# Redesigning a nanobody against a Colwellia DUF2384 protein

The target is a DUF2384 domain-containing protein from Colwellia, possibly a single domain of it.

Target sequence: MKNDTERLAAITKAAQAFFVNDNKAAKRWLNHPVRGLDNKRPIDMINTDENASIVLNLIGCLDHGMFV

Starting nanobody, numbered sequentially rather than by an antibody scheme: QVQLQESGGGLVQPGGSLRLSCAASGLIDRIAFVGWFRQAPGKEREFVAMISIYKDRTDYADSVKGRFTISRDNGKNTVYLQMDSLKPEDTAVYYCAAIRMQDVGYNLEASFGSWGQGTQVTVSS

Here is the predicted structure of the unmutated complex.
Amino acid sequence: MKNDTERLAAITKAAQAFFVNDNKAAKRWLNHPVRGLDNKRPIDMINTDENASIVLNLIGCLDHGMFV
Amino acid sequence: QVQLQESGGGLVQPGGSLRLSCAASGLIDRIAFVGWFRQAPGKEREFVAMISIYKDRTDYADSVKGRFTISRDNGKNTVYLQMDSLKPEDTAVYYCAAIRMQDVGYNLEASFGSWGQGTQVTVSS
Repeated sequence: MKNDTERLAAITKAAQAFFVNDNKAAKRWLNHPVRGLDNKRPIDMINTDENASIVLNLIGCLDHGMFV
Repeated sequence: QVQLQESGGGLVQPGGSLRLSCAASGLIDRIAFVGWFRQAPGKEREFVAMISIYKDRTDYADSVKGRFTISRDNGKNTVYLQMDSLKPEDTAVYYCAAIRMQDVGYNLEASFGSWGQGTQVTVSS
């Protein structure tokens, strides 16, 4: 991921896929603080590749029902 | 706010079956996962089963795999736990619990923040 626009697009696509194209739910989640992201909004984590990867990894865990 | 109410508990003989229901109300469009936990007297509460509301993926504790089935009603905000081949060791208070999307984290078991009051299941001759 190379800039904020590309990081936002990647995070948005991943969230839309998790919510099974419920784009209202995906948008709501992206714009609301999330406990697993240290109470940051996913939309506020597009400023670096590291922050975007944290969001994408959380979505990946939710997609697969992770118990570790 | 999400409110959860369990029902369907009772007394059953070993080898018998019960179906528990968990009815959700309030801001239910914010729920990502619903699960069942149980607590026997003198023991810690333990995970039983959970379902992803959006993905319909299910997970089970090893002790109940093949005997219990979690499901949900698409037309209602109700999650079910079908319990078959019941054993005395399944005796416990069963709790329904939910994870809101805002409460998700990497440890999903620790992310359950809404809880019902519990329903007693007793498996005894």

Every structure and every effect on binding described here is computed, not measured.

## CDR2 and the target segment around D63

Round 1 makes the replacements M50Q+K55H+R57L in CDR2. In the starting binder, M50 rests against target G65 and F67, and R57 lies on target H64 and hydrogen-bonds to its backbone. Binder K55 forms a salt bridge with target D63, touches F18 and bonds to the backbone of A17. Given these replacements, the binder is predicted to bind the target worse, so the starting design remains the incumbent, the best design so far.

Binder Q50 finds no lasting partner, L57 only grazes target D63, and H55 contacts target F18 and its backbone without a salt bridge. Binder F47 and L108 also lose contacts. The loss of charge pairing and packing is a plausible cause, though no single replacement can be blamed.

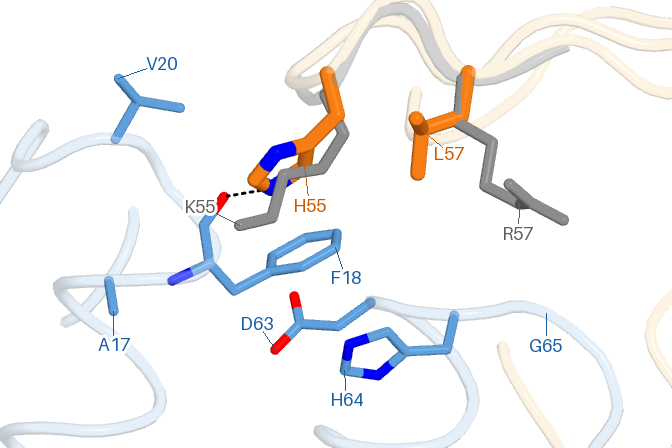
K55H and R57L near target A17, F18, D63 and H64, with old side chains in gray, new ones in orange and target residues in blue. Only one of the repeated predictions is pictured each time, with dashes for its possible hydrogen bonds; the text goes by what most predictions agree on, which may be fewer bonds.

## CDR3, CDR1 and the target helices

Round 2 tries Y106F in CDR3. Binder Y106 lies against N57, L58 and C61 on a target helix and hydrogen-bonds to the backbone of target I54 and L58. The prediction for Y106F: a far better binder, which becomes the incumbent.

Binder F106 gives up the hydrogen bonds, keeps the packing and extends it to target I54. Backbone groups within a helix usually have partners already, so a hydroxyl buried beside them may not repay the cost of leaving water. A plain aromatic ring probably suits this largely nonpolar patch better.

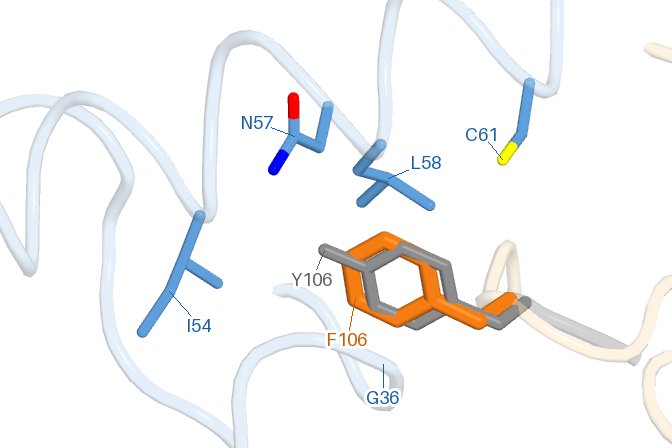
Y106F beside target I54, N57, L58 and C61.

Round 3 makes F106V, exchanging the ring that spans target I54, N57, L58 and C61 for a short, branched side chain. This variant is predicted to associate far less readily than the incumbent and is dropped.

Binder V106 reaches only target C61. Elsewhere, binder M50 and E109 lose target F67, while binder D59 gains target M66. Being nonpolar is apparently not enough at position 106, where the side chain must also cover the patch.

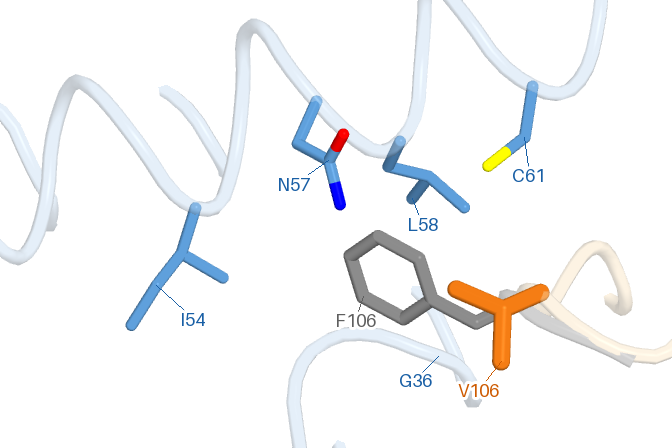
F106V with target G36, I54, N57, L58 and C61.

Round 4 combines D29S+F33M+Q102H across CDR1 and CDR3. Binder D29 brushes target R28, binder F33 sits on target L62, and binder Q102 pairs backbone to backbone with target R35. Carrying these replacements, the binder is expected to be far weaker than the incumbent, and none is kept.

Binder S29 has no stable contact, M33 still meets target L62, and H102 keeps the backbone bond while adding packing against target R28, W29 and H32. However, binder R30, M50 and D103 lose packing against target R28, F67 and R35, respectively. Those losses may outweigh the gains, but the replacements cannot be judged separately.

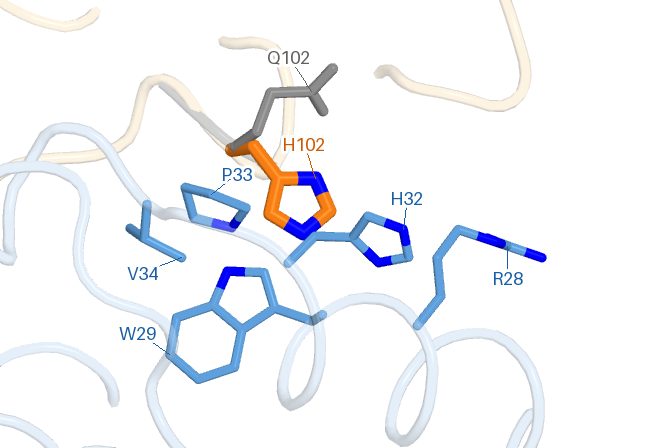
Q102H among target R28, W29, H32, P33 and V34.

Round 5 tests F106R, putting a positive charge where the binder's ring covers target I54, N57, L58 and C61. Swapped into the incumbent, it greatly impairs predicted binding, and F106 stays.

Binder R106 leaves the helix and makes only glancing contact with target F67 and V68. Burying a charge against nonpolar residues is costly, which probably explains why the patch is vacated.

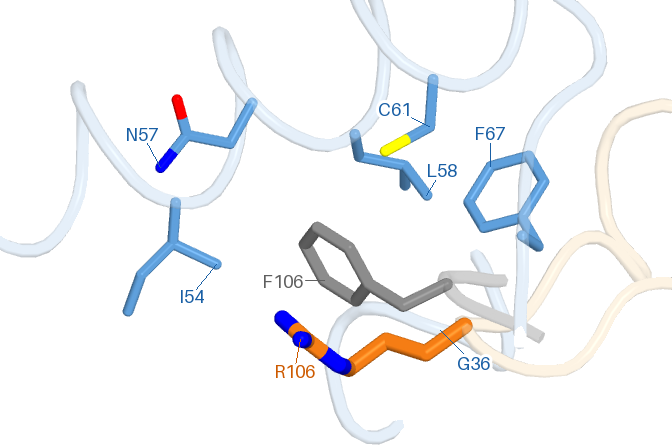
F106R with target I54, N57, L58, C61 and F67.

Round 6 makes V104E. Binder V104 nestles against target W29 and L62 and shares a backbone hydrogen bond with target G36. If the binder is given V104E, it is expected to bind worse, so the incumbent stands.

Binder E104 retains the G36 and L62 contacts and now hydrogen-bonds to target W29. Nearby, target F18 loses binder Y54 and M101 and gains binder F33. The new hydrogen bond likely fails to compensate for placing a carboxylate between hydrophobic side chains.

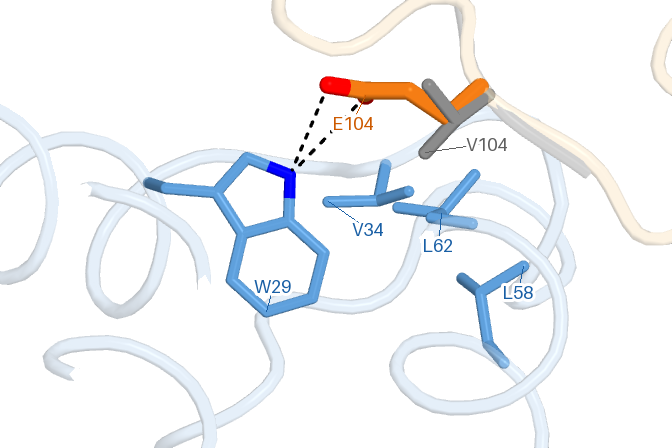
V104E near target W29, V34, L58 and L62.

## The F18 patch and the target's tail

Round 7 introduces Y54V+K55L+E109K. Binder Y54 covers target F18 and F19, binder K55 contacts target A17 and F18 and pairs with D63, and binder E109 touches F67 in the target's C-terminal tail. The computed verdict on this trio: a far worse binder, which is discarded.

The variant cannot be placed reliably on the target, so its contacts are unknown. Removing an aromatic ring, breaking a salt bridge and reversing a charge could each contribute, but that is inference from chemistry alone.

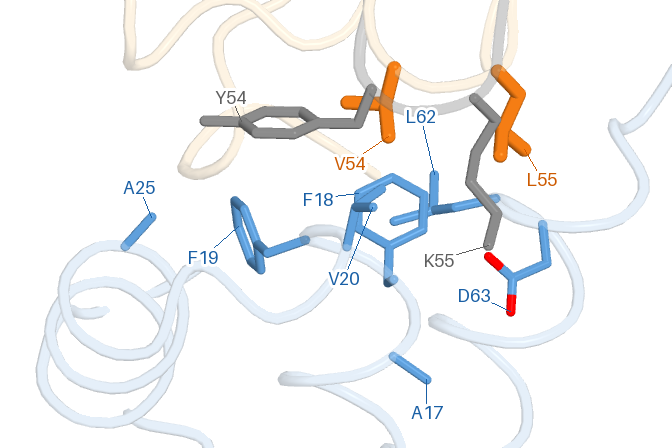
Y54V and K55L with target A17, F18, F19 and D63.

Round 8 tries D59T in CDR2, where binder D59 skims the target's tail from G65 to V68. The variant is modelled to associate about as readily as the incumbent and is not adopted.

Binder T59 has just a faint contact with target F67. Neither side chain engages the tail firmly here, which may be why the charge matters little.

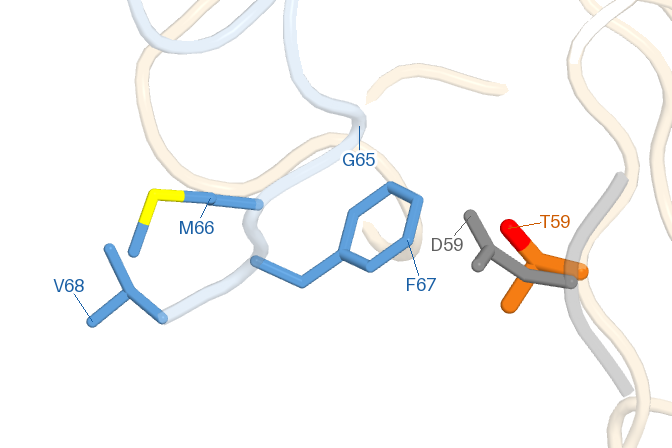
D59T alongside target G65, M66, F67 and V68.

Round 9 makes F112Y, adding a hydroxyl to a CDR3 residue with no persistent target contact. Carrying F112Y, the binder is predicted to be much the same as the incumbent, which is retained.

Binder Y112 also stays clear of the target. Binder Q102 gains a bond to the backbone of target P33, while binder F47, M50 and E109 all lose target F67. That so much can shift with little effect suggests that contacts with F67 are loosely held.

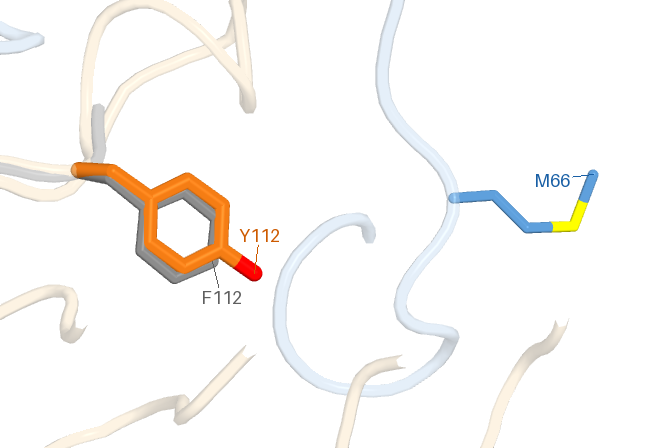
F112Y and target M66.

## CDR3 from target R28 to C61

Round 10 tests G105L, adding a side chain where the binder's glycine passes lightly over target G36 and L58. Swapped into the incumbent, it leaves computed binding essentially unaltered and is not carried forward.

Binder L105 leans on target R35, and binder V104 gains target L58. Meanwhile, binder K55 loses its bond to target A17, and binder M50 and E109 lose target F67. There seems to be room for leucine, with gains and losses perhaps cancelling.

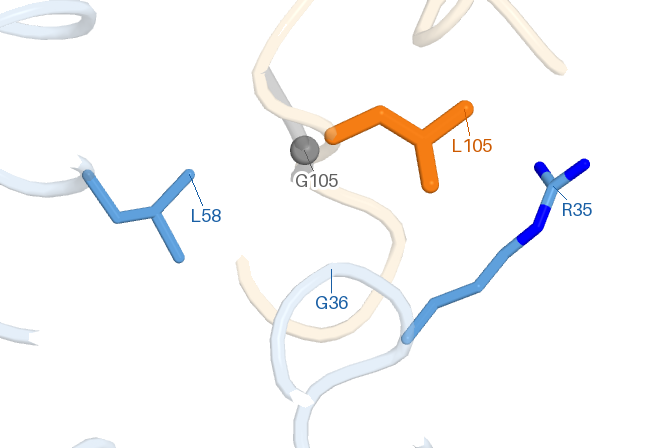
G105L next to target R35, G36 and L58.

Round 11 makes M101E. Binder M101 lies among the target aromatics F18, F19 and W29, and its backbone hydrogen-bonds to W29. Given M101E, the binder is predicted to bind better, and this design becomes the incumbent.

Binder E101 lets go of target F18 but keeps F19, W29 and the backbone bond, and it forms a salt bridge with target R28. Among other shifts, binder F33 picks up target F18. The salt bridge is the likely benefit: unlike the glutamate at binder position 104, this one finds a positive partner while its methylene groups still provide packing.

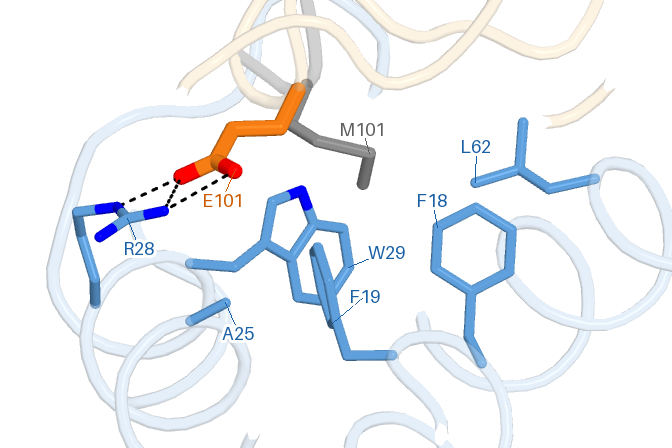
M101E among target F18, F19, R28 and W29.

Round 12 tries F106M, replacing the ring on target I54, N57, L58 and C61 with a flexible nonpolar chain. The prediction for F106M: a worse binder, so the incumbent is unchanged.

Binder M106 holds target L58 and C61 but misses I54 and N57, and binder V104 slips off target W29. Methionine covers more of the patch than valine and less than phenylalanine, which fits the idea that broad nonpolar coverage matters here.

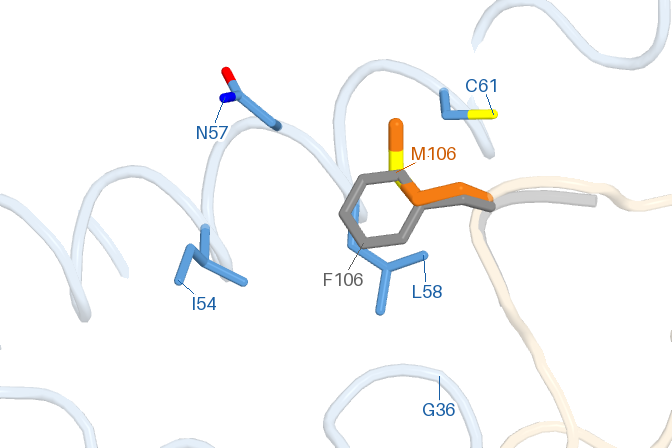
F106M beside target I54, N57, L58 and C61.

Round 13 makes F106Y, restoring the hydroxyl to the ring that contacts target I54, N57, L58 and C61, now with binder E101 present. The variant is expected to associate less readily than the incumbent, and F106 is kept.

Binder Y106 resumes its original contacts, including the hydrogen bonds to the backbone of target I54 and L58. The direction agrees with round 2, supporting the inference that this hydroxyl costs more to bury than its bonds return.

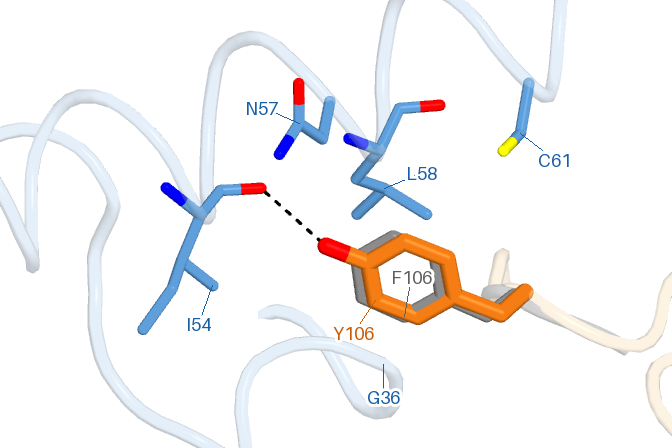
F106Y with target G36, I54, N57, L58 and C61.

## Around target F19 and the R35 loop

Round 14 combines A32I+Q102M+V104A. Binder A32, in CDR1, has no regular target partner. Binder Q102 touches target W29 and H32 and bonds to the backbone of H32, P33 and R35, while binder V104 meets target W29, L62 and the backbone of G36. Carrying all three replacements, the binder is predicted to be stronger than the incumbent and takes its place.

Binder I32 now reaches target F18 and F19. Binder M102 keeps only the backbone bond with target R35, and binder A104 keeps target G36 and L62. Binder E101, L108 and F112 each shed some packing. New hydrophobic contact at position 32 is an appealing explanation, but no variant isolates it, so the credit belongs to the set.

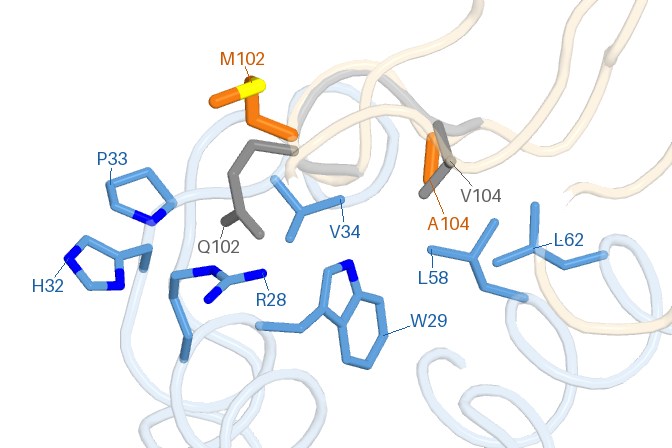
Q102M and V104A near target W29, H32, P33 and L62.

Round 15 tests I32L, moving the branch point of the binder side chain that touches target F18 and F19. Swapped into the incumbent, it makes no appreciable difference to predicted binding, and I32 stays.

Binder L32 contacts the same rings, so this spot appears to accept either aliphatic shape.

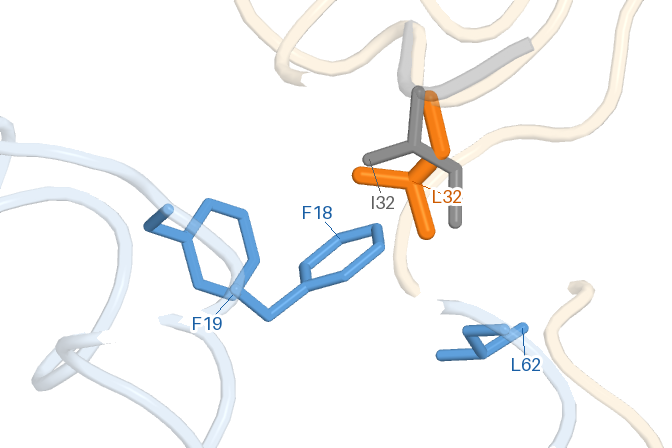
I32L with target F18, F19 and L62.

Round 16 makes R100L in CDR3, where binder R100 sits close to another positive charge, target R35. If the binder is given R100L, it is expected to bind about the same, and the replacement is not kept.

Binder L100 removes the like-charge pairing but makes no lasting contact of its own. Any repulsion is probably mild, perhaps because water screens it.

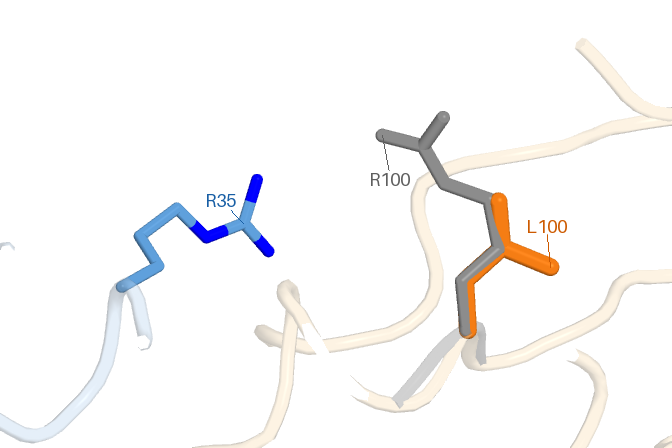
R100L and target R35.

Round 17 tries Y54A in CDR2, removing a binder ring that lies against target F19 and D22. The computed result for Y54A: a worse binder, so Y54 remains.

Binder A54 still touches target F19 but no longer reaches D22, while binder E101 regains target F19. The tyrosine probably covers surface that a methyl group cannot.

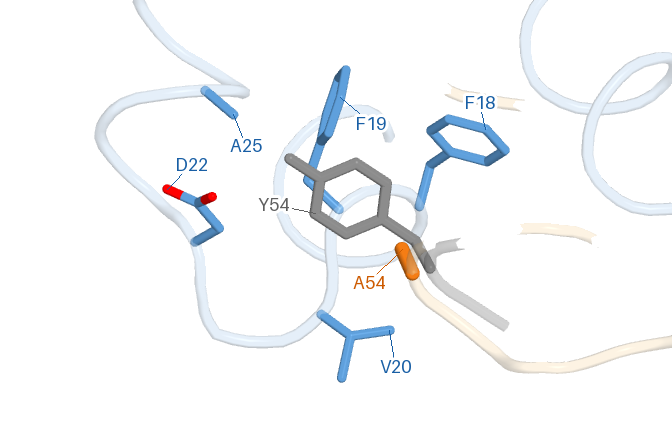
Y54A near target F18, F19, V20, D22 and A25.

## The interface as a whole

The best design is the incumbent from round 14, which carries A32I+M101E+Q102M+V104A+Y106F. It is predicted to bind far better than the starting nanobody, and its interface is modelled with confidence.

Final sequence: QVQLQESGGGLVQPGGSLRLSCAASGLIDRIIFVGWFRQAPGKEREFVAMISIYKDRTDYADSVKGRFTISRDNGKNTVYLQMDSLKPEDTAVYYCAAIREMDAGFNLEASFGSWGQGTQVTVSS

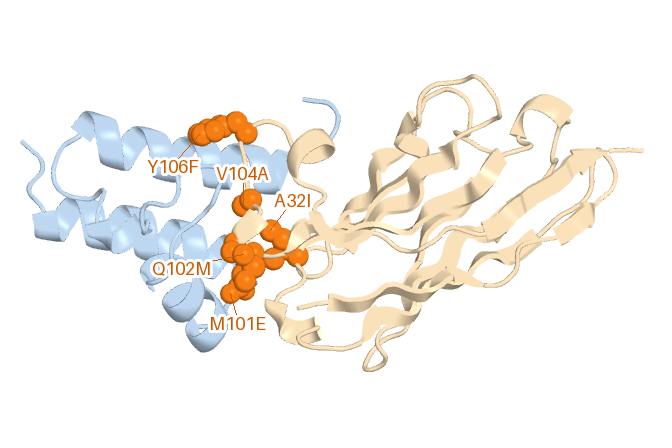
The whole final complex, with the target in pale blue, the binder in pale orange and side chains that differ from the start as orange spheres.

Above all, the predictions favor a broad, nonpolar ring at binder position 106, against target I54, N57, L58 and C61. Phenylalanine outperforms tyrosine, methionine, valine and arginine there. They also favor glutamate at binder position 101, paired with target R28, and tyrosine over alanine at binder position 54, across target F19 and D22.

With less certainty, they favor isoleucine or leucine at binder position 32, against target F18 and F19, and a small nonpolar residue at binder position 104, beside target L62. The backbone bonds from binder positions 102 and 104 to target R35 and G36 survive changes of side chain and look worth preserving. So does the salt bridge from binder K55 to target D63, although K55 is only ever replaced alongside other residues.

Binder positions 59, 100, 105 and 112 tolerate the replacements tried without predicted gain. The changes to avoid are shrinking the ring at 106, giving that position a hydroxyl or a charge, placing an acid at 104, and stripping several CDR2 contacts at once. On this target's hydrophobic patches, the predictions favor nonpolar fit over extra hydrogen bonds, and they favor a new charge where an opposite charge is within reach.